Q: What surface of the target does this nanobody cover?

A: It covers several strands, their neighboring loops and a helical stretch on the ribosome maturation factor RimM PRC barrel domain-containing protein from unclassified Elusimicrobiota. All structures and binding outcomes here are computed, not measured.

Q: The target sequence is: MWKVSELAGSRVETTDGMFLGLLTDVIPTGANDVFVVRDEDREVLIPALKTVVVEVSIQDKKIVVKPPPGLLEIYAGPPGSGNPR

The starting nanobody, numbered sequentially rather than by an antibody scheme, is: EVQLVESGGGLVQAGGSLRLFCAASGFTSPILLAAWLRQAPGKRREWVATILYPDIKEYADSVKDRFTISRDNAKNTVSLQMNSLKPEDTAIYFCARRNPGGSGDYGDRWFYWGQGTQVTVSS

Co-folded model of the target and the binder:
């Protein structure tokens, strides 16, 4: 279990190197948390499942995720660009 | 003017089934994160089920294998199928849906909430 204070401000990237945004909140849902990842006005919700969260580095303020198939398509934007919005 | 309205509650005998619905108005986005919670008399509100786009569903252990959360983005509705109901399932059931930006206009920083629908399971 991660605390929001430990994760806030972390850069969130996909395993393919696409930047999703900064972690701004963690929504408790009773079983698995949901990471709130923001890049300007865009909010991406990432489930904090073992199959999704590949790396968490509190020291480096970095989180690497492998989003489930279909998740990123709803948020639009080219995959793997790494370009912040 | 976001509004969530739950329906489908009622009185049912133990072992029976009910299906709850949560209708939304004022939302212009698809259903990305929604949940059902419940509050029994004299108890704290407890989480029941969550659905996260594209189709990630999670359940409290007390309802797993008996309840199914679903969404219909075309109708802008979330539902909860409740089977094999027990008297312990008696509660007011609330629908919740993600509140981006944490405005606070409708309560919690994470969710908009409905007003609830009563489910009563007699033994």
């Amino acid at each position: 279990m991660w605390k929001v204070s430990e994760l806030a401000g972390s850069r969130v990237e996909t395993t393919d190197g696409m930047f999703l945004g900064l972690l701004t909140d963690v929504i408790p849902t009773g079983a698995n948390d949901v990471f709130v990842v923001r890049d300007e006005d865009r909010e991406v919700l990432i489930p904090a499942l073992k199959t999704v969260v590949v790396e968490v580095s509190i020291q480096d303020k970095k989180i690497v995720v492998k989003p489930p198939p279909g998740l990123l398509e709803i948020y639009a934007g080219p995959p793997g660009s790494g370009n912040p919005r | 003017e976001v509004q969530l309205v739950e329906s489908g509650g009622g009185l049912v005998q133990a072992g029976g089934s009910l299906r709850l619905f949560c209708a939304a108005s004022g939302f212009t986005s698809p259903i990305l994160l929604a949940a059902w919670l419940r509050q029994a008399p004299g108890k704290r509100r407890e989480w029941v089920a969550t659905i996260l786009y594209p189709d990630i569903k999670e359940y409290a252990d007390s309802v797993k294998d008996r309840f199914t959360i679903s969404r219909d983005n075309a109708k802008n509705t979330v539902s909860l199928q409740m089977n094999s109901l027990k008297p312990e399932d008696t509660a007011i059931y609330f629908c919740a849906r993600r509140n981006p930006g944490g405005s606070g206009d409708y309560g919690d920083r994470w969710f908009y909430w409905g007003q609830g629908t009563q489910v009563t399971v007699s033994s």

In the binder's CDR2, Leu52 rests against target Leu45 and Pro47. Would L52N make the binder better?

A: Probably not; it is predicted to be far worse. No reliable pose emerges, perhaps because a polar amide suits this hydrophobic patch poorly.

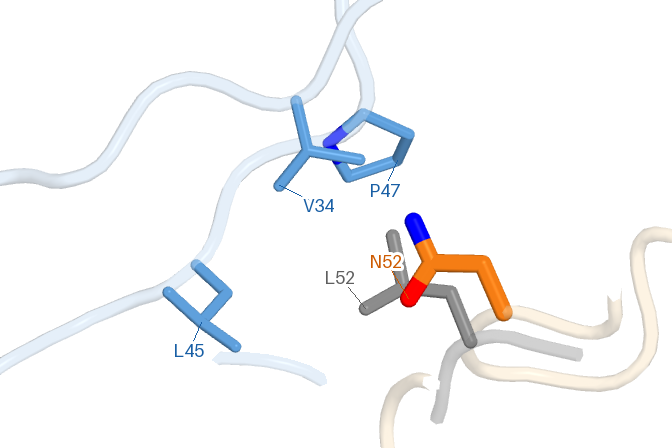
L52N near target Val34, Leu45 and Pro47, with the old side chain gray, the new one orange and target residues blue. Here and below, any dashes link polar atoms that lie close in one sampled model; the description keeps to bonds found in a majority of the models.

Q: What happens to binding if we go with L52F at that same patch?

A: Predicted binding gets weaker, and the placement is again uncertain. Phenylalanine is hydrophobic too, so leucine's size and shape probably matter.

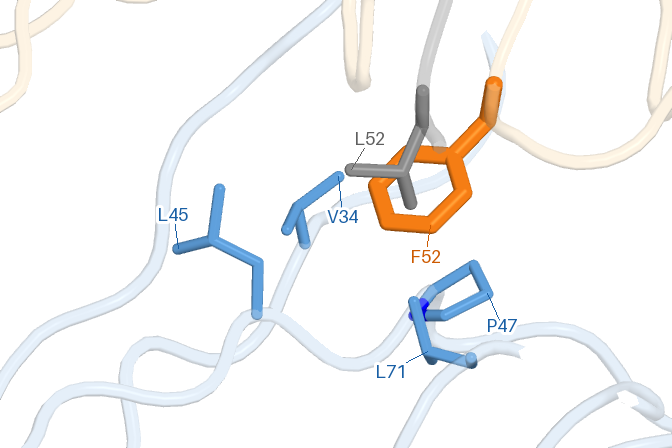
L52F near target Val34, Leu45, Pro47 and Leu71.

Q: Arg109 in CDR3 forms a salt bridge with target Asp25. With R109K, is binding tightened or loosened?

A: Seemingly neither, in the model. Lysine keeps the bridge, suggesting that either positive side chain serves. The starting design remains the running best.

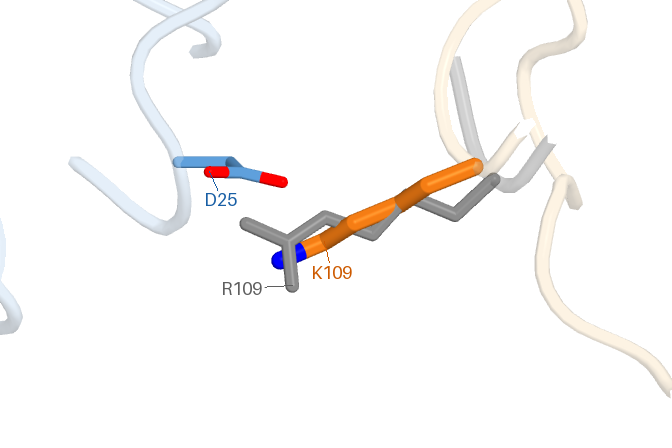
R109K beside target Asp25.

Q: Glu58 in CDR2 touches target Ala31 and hydrogen-bonds to Asn32. E58H: keep or toss, binding-wise?

A: Toss; predicted binding worsens. Histidine still meets Ala31 but lacks the hydrogen bond, which may explain the drop. Binder Pro30 and Leu32 also lose target Ile74.

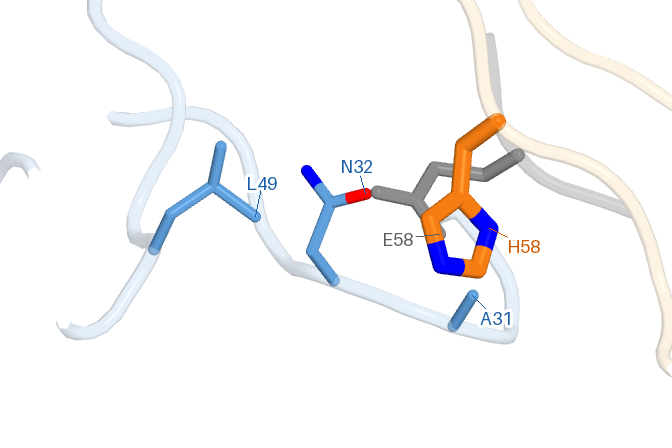
E58H near target Ala31, Asn32 and Leu49.

Q: Arg98 in CDR3 lies against target Ile27 and Leu45 and forms a salt bridge with Glu43. What happens to binding in the R98E variant?

A: It is predicted to fall steeply, with no dependable pose. The reversed charge probably repels Glu43.

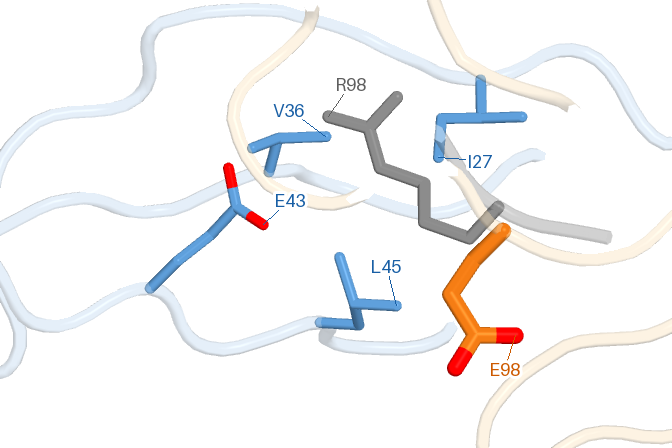
R98E near target Ile27, Val36, Glu43 and Leu45.

Q: Phe111 in CDR3 leans on target Ile27. Would F111L make the binder better?

A: Probably not; it looks far worse in the prediction, which finds no convincing placement. Leucine may be a poor substitute for the broad aromatic face.

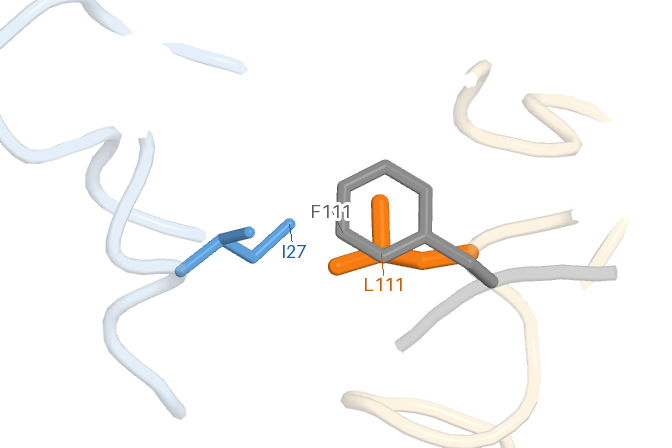
F111L beside target Ile27.

Q: In CDR2, Ile56 contacts target Pro47 and Pro68, while Glu58 meets target Ala31 and Asn32. What happens if we go with I56V and E58I?

A: Modelled binding gets weaker. The shorter valine keeps only Pro68, and the isoleucine touches target Asn32 and Leu49 without a hydrogen bond. Either loss could be responsible.

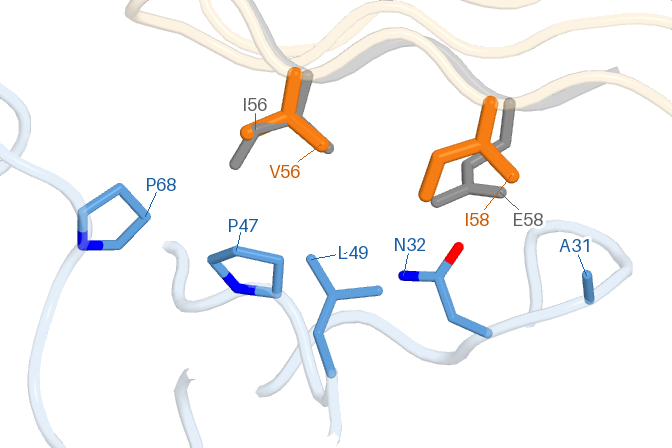
I56V and E58I near target Ala31, Asn32, Pro47, Leu49 and Pro68.

Q: Tyr53 in CDR2 sits against Leu71 and Ile74 in the target's helical stretch. With Y53V, is binding tightened or loosened?

A: Tightened, by the look of the prediction, so this becomes the running best. Valine keeps both contacts and adds target Tyr75. Binder Pro54 gains target Gly70, although binder Pro30 and Leu32 lose their hold on Ile74. A compact side chain may let the loop settle closer.

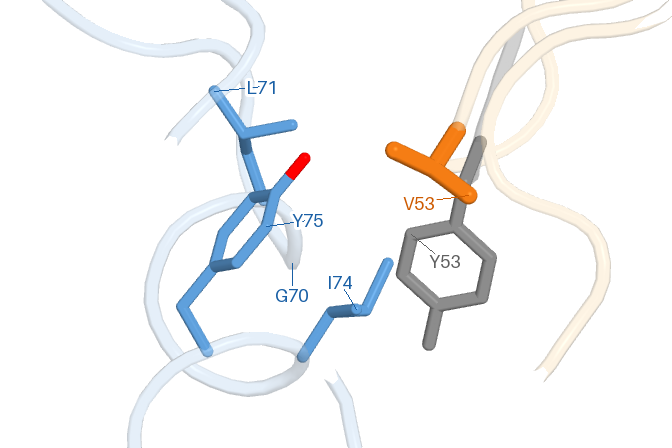
Y53V near target Gly70, Leu71, Ile74 and Tyr75.

Q: In CDR1, Thr28 has no steady partner and Pro30 now touches target Gly82. Trp110 in CDR3 hydrogen-bonds to target Asp25 and covers Ile27 and Pro28. T28Q, P30H and W110K: keep or toss?

A: Toss; computed binding worsens. None of the new residues makes a lasting contact, and binder Arg109 loses its salt bridge. Removing the tryptophan is a plausible cause, but it isn't isolated here.

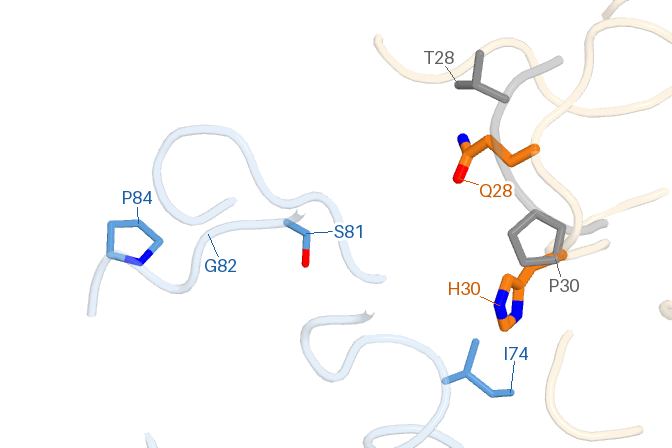
P30H and T28Q near target Ile74, Ser81, Gly82 and Pro84.

Q: In CDR3, Pro100 touches target Pro84, and Phe111 meets target Ile27. What happens to binding in the variant with P100F and F111A?

A: It is expected to drop sharply. The new phenylalanine reaches target Asn83 and Pro84, but alanine loses Ile27. Binder Trp110 also loses target Pro28 and its bond to Asp25, hinting that Phe111 helps position its neighbor.

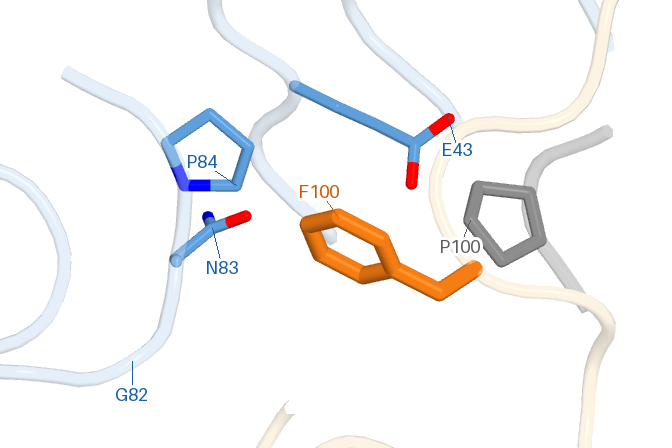
P100F near target Glu43, Gly82, Asn83 and Pro84.

Q: Ser103 in CDR3 has no consistent contact with the target. Would S103G make the binder better?

A: Probably not; the prediction looks worse. Glycine has no steady partner either, so the contacts don't explain it.

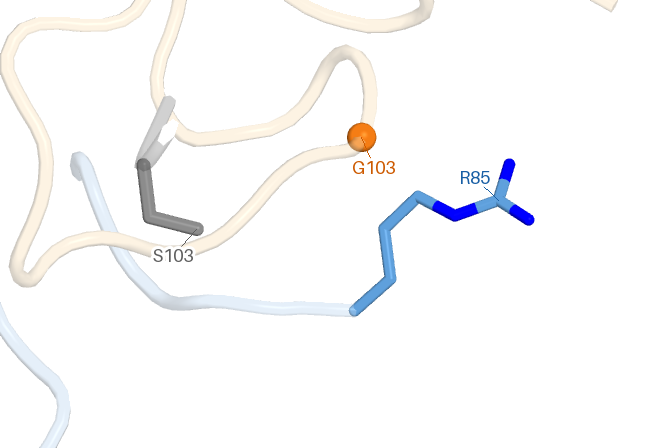
S103G near target Arg85, with the old binder laid onto the new pose.

Q: Binder Thr28 still lacks a partner, and Leu32 only grazes target Leu45, Ile74, Tyr75 and Pro84. Binder Trp110 holds target Asp25, Ile27 and Pro28. What happens if we go with T28N, L32Q and W110Y?

A: Predicted binding gets weaker. The asparagine finds no steady contact, and the glutamine meets Pro84. Tyrosine keeps Ile27 and the Asp25 hydrogen bond but misses Pro28. Its smaller ring may cover too little, though the other mutations could contribute.

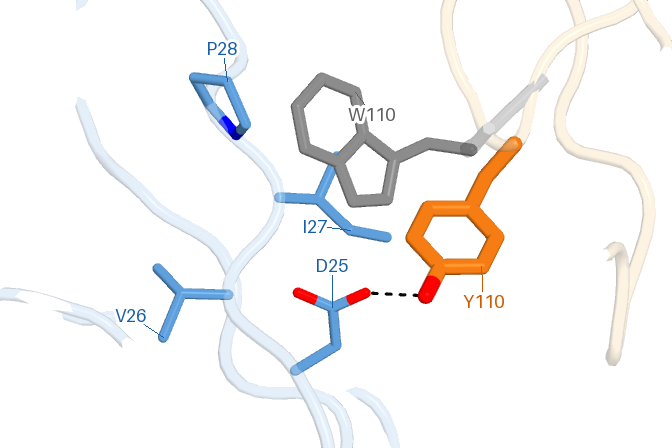
W110Y near target Asp25, Val26, Ile27 and Pro28.

Q: Binder Val53 contacts target Leu71, Ile74 and Tyr75, while Asp105 in CDR3 has no stable partner. With V53Y and D105S, is binding tightened or loosened?

A: Seemingly neither, as modelled, so the running best keeps Val53 and Asp105. Tyrosine gives up Tyr75, binder Pro30 and Leu32 regain target Ile74, and serine stays unengaged. Either D105S offsets the reversal or valine's advantage is less secure than it seemed.

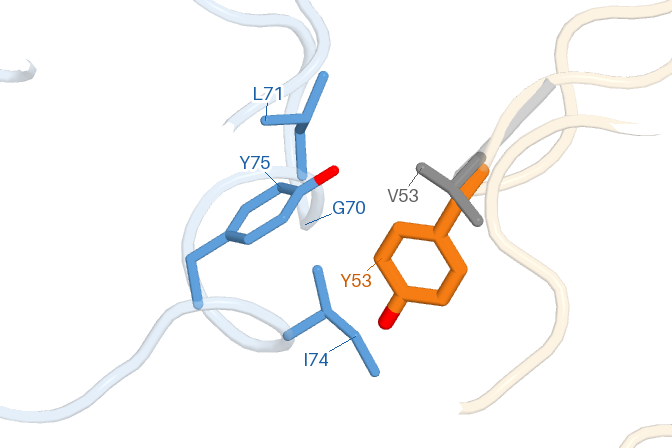
V53Y near target Gly70, Leu71, Ile74 and Tyr75.

Q: Binder Glu58 meets target Ala31 and Asn32, binder Arg98 meets target Ile27, Glu43 and Leu45, and Gly104 in CDR3 has no regular contact. E58W, R98Y and G104S: keep or toss?

A: Keep; predicted binding improves, and all three join the running best. Tryptophan hydrogen-bonds to target Thr29 and spreads over Asn32, Val34 and Pro47. Tyrosine retains arginine's partners, replacing the Glu43 salt bridge with a hydrogen bond, while serine makes no steady contact. The aromatics may help by combining burial with polar bonding, but the credit can't be divided.

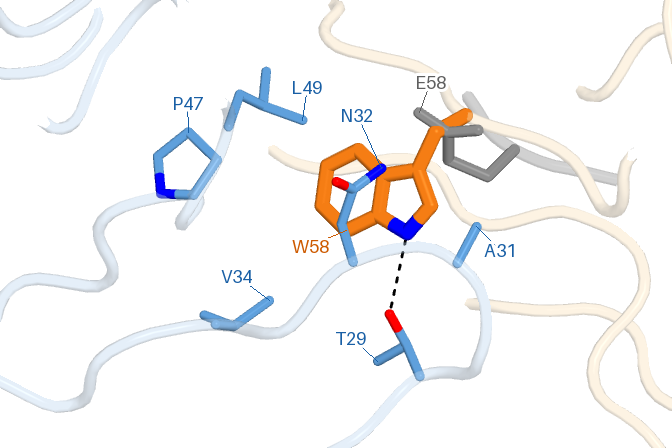
E58W near target Thr29, Ala31, Asn32, Val34, Pro47 and Leu49.

Q: Pro54 in CDR2 touches target Gly70 and Leu71, and Gly102 in CDR3 has no settled partner. What happens to binding in the variant with P54L and G102A?

A: It likely goes up, by the prediction, and both are carried forward. Leucine keeps those contacts and adds target Ile74, while the alanine's backbone hydrogen-bonds to target Arg38. Binder Leu32 gains target Tyr75, and binder Leu52 shifts from target Leu45 to Val34. Better helix coverage, a steadier CDR3 or both could account for the gain.

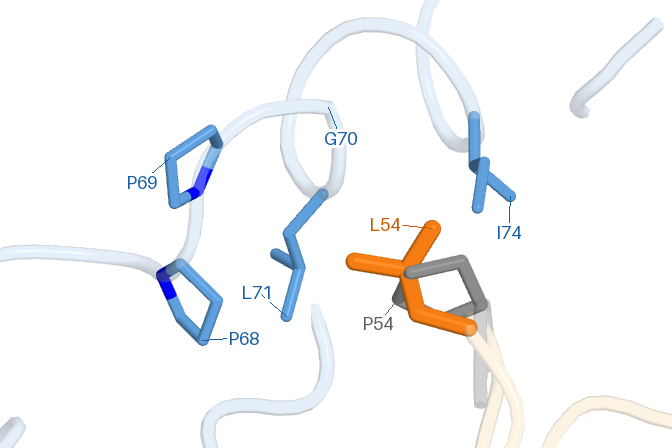
P54L near target Pro68, Pro69, Gly70, Leu71 and Ile74.

Q: Binder Leu52 now rests on target Val34 and Pro47. In CDR3, the Gly101 backbone bonds to target Glu43, and Phe111 meets target Ile27. Would L52G, G101Y and F111L make the binder better?

A: Probably not; it is predicted to be far worse, with no trustworthy pose. F111L alone is already damaging in the starting design, and L52G strips away a hydrophobic side chain, so G101Y can't be judged separately.

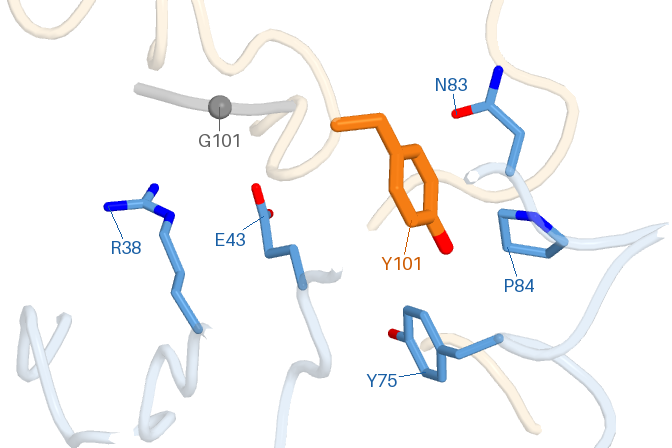
G101Y near target Arg38, Glu43 and Tyr75, with the variant laid onto the earlier design's pose.

Q: Leu33 in CDR1 touches target Val34 and Leu45. Binder Trp58 bonds to target Thr29 and covers Ala31, Asn32, Val34, Pro47 and Leu49. Binder Ser104 now hydrogen-bonds to target Asp25 through both backbone and side chain. What happens if we go with L33F, W58V and S104R?

A: Computed binding gets much weaker. Phenylalanine adds target Ile27 and Thr29, and arginine forms a salt bridge with Asp25, but valine keeps only Ala31 and Asn32. Binder Ala102 also loses its bond to target Arg38. The lost tryptophan coverage may outweigh the gains, though any of the mutations could hurt.

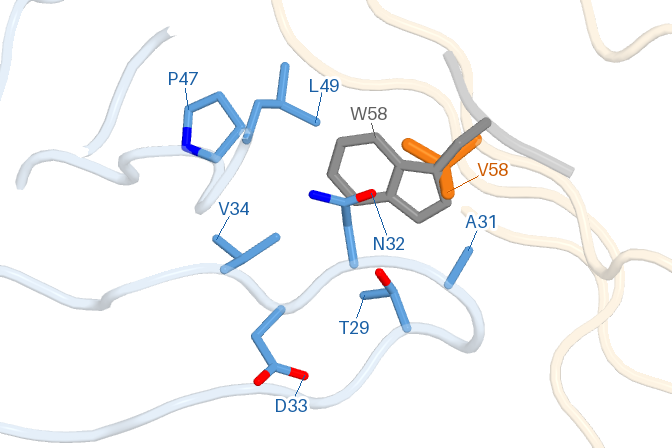
W58V near target Thr29, Ala31, Asn32, Val34, Pro47 and Leu49.

Q: In CDR2, Thr50 touches target Thr29, Trp58 spans that same patch, and Tyr59 just brushes target Ala31. With T50R, W58L and Y59F, is binding tightened or loosened?

A: Greatly loosened, by the look of the model, which cannot place the binder with confidence. Arginine may crowd the target loop, and leucine may leave a gap.

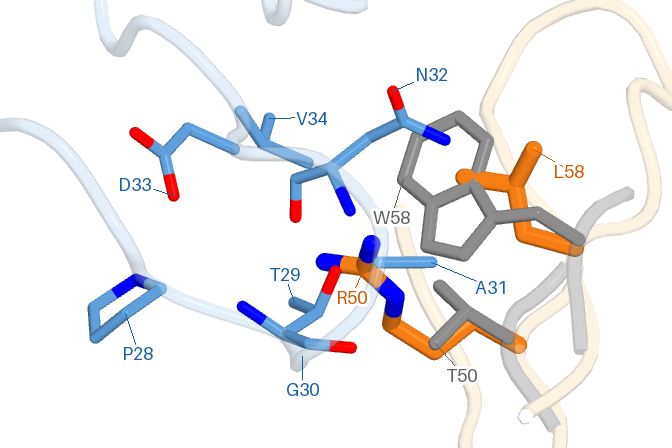
W58L and T50R near target Pro28 through Val34, with the variant laid onto the earlier design's pose.

Q: And W58L alone, replacing the ring that bonds to target Thr29 and covers that patch: keep or toss?

A: Toss; predicted binding worsens greatly. Leucine touches only target Thr29 and Asn32, without the hydrogen bond. In CDR3, Ala102 loses its bond to target Arg38, and Ser104 loses a bond to target Asp25. This isolates the value of Trp58, probably its breadth and ring NH.

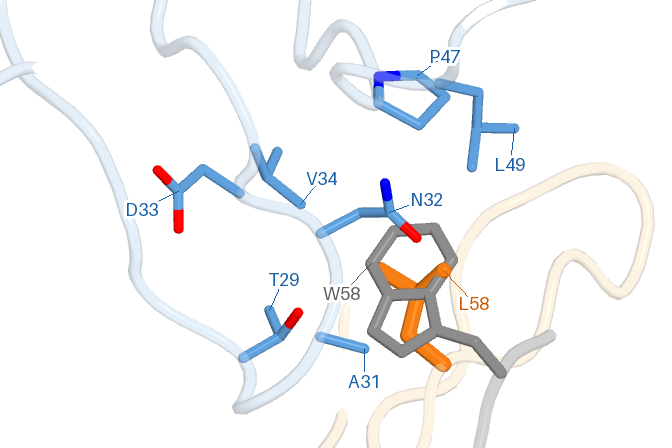
W58L near target Thr29, Ala31, Asn32, Val34, Pro47 and Leu49.

Q: Which design comes out best overall?

A: The one carrying Y53V, P54L, E58W, R98Y, G102A and G104S. It has a confidently modelled interface and is predicted to bind far better than the start. Its sequence is: EVQLVESGGGLVQAGGSLRLFCAASGFTSPILLAAWLRQAPGKRREWVATILVLDIKWYADSVKDRFTISRDNAKNTVSLQMNSLKPEDTAIYFCARYNPGASSDYGDRWFYWGQGTQVTVSS

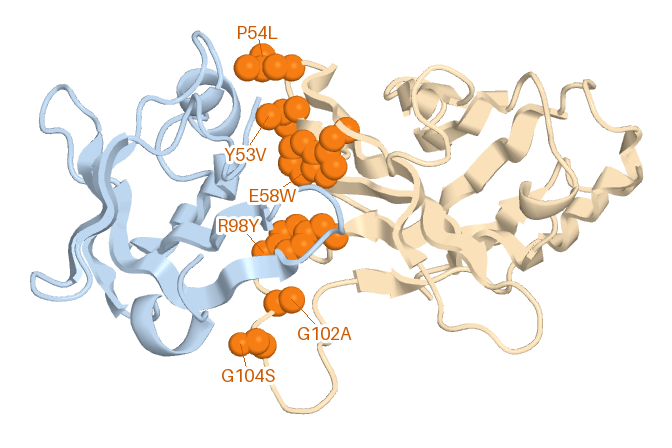
The final complex, with the target pale blue, the binder pale orange and side chains that differ from the start as orange spheres.

Q: What does this target want from a binder?

A: The predictions favor hydrophobic coverage of its strands, supported by hydrogen bonds. Binder Leu52 suits target Val34 and Pro47, binder Trp58 suits the loop around target Thr29, and binder Phe111 suits target Ile27. These have the clearest support from single mutations.

With less certainty, they favor hydrogen-bonding aromatics at binder positions 98 and 110, facing target Glu43 and Asp25, and aliphatic side chains at binder 53 and 54 against the helix. Small residues at binder 101, 102 and 104 supply backbone hydrogen bonds.

They disfavor a negative charge at binder 98, a polar or aromatic replacement for Leu52, and smaller side chains in place of Trp58 or Phe111, even hydrophobic ones.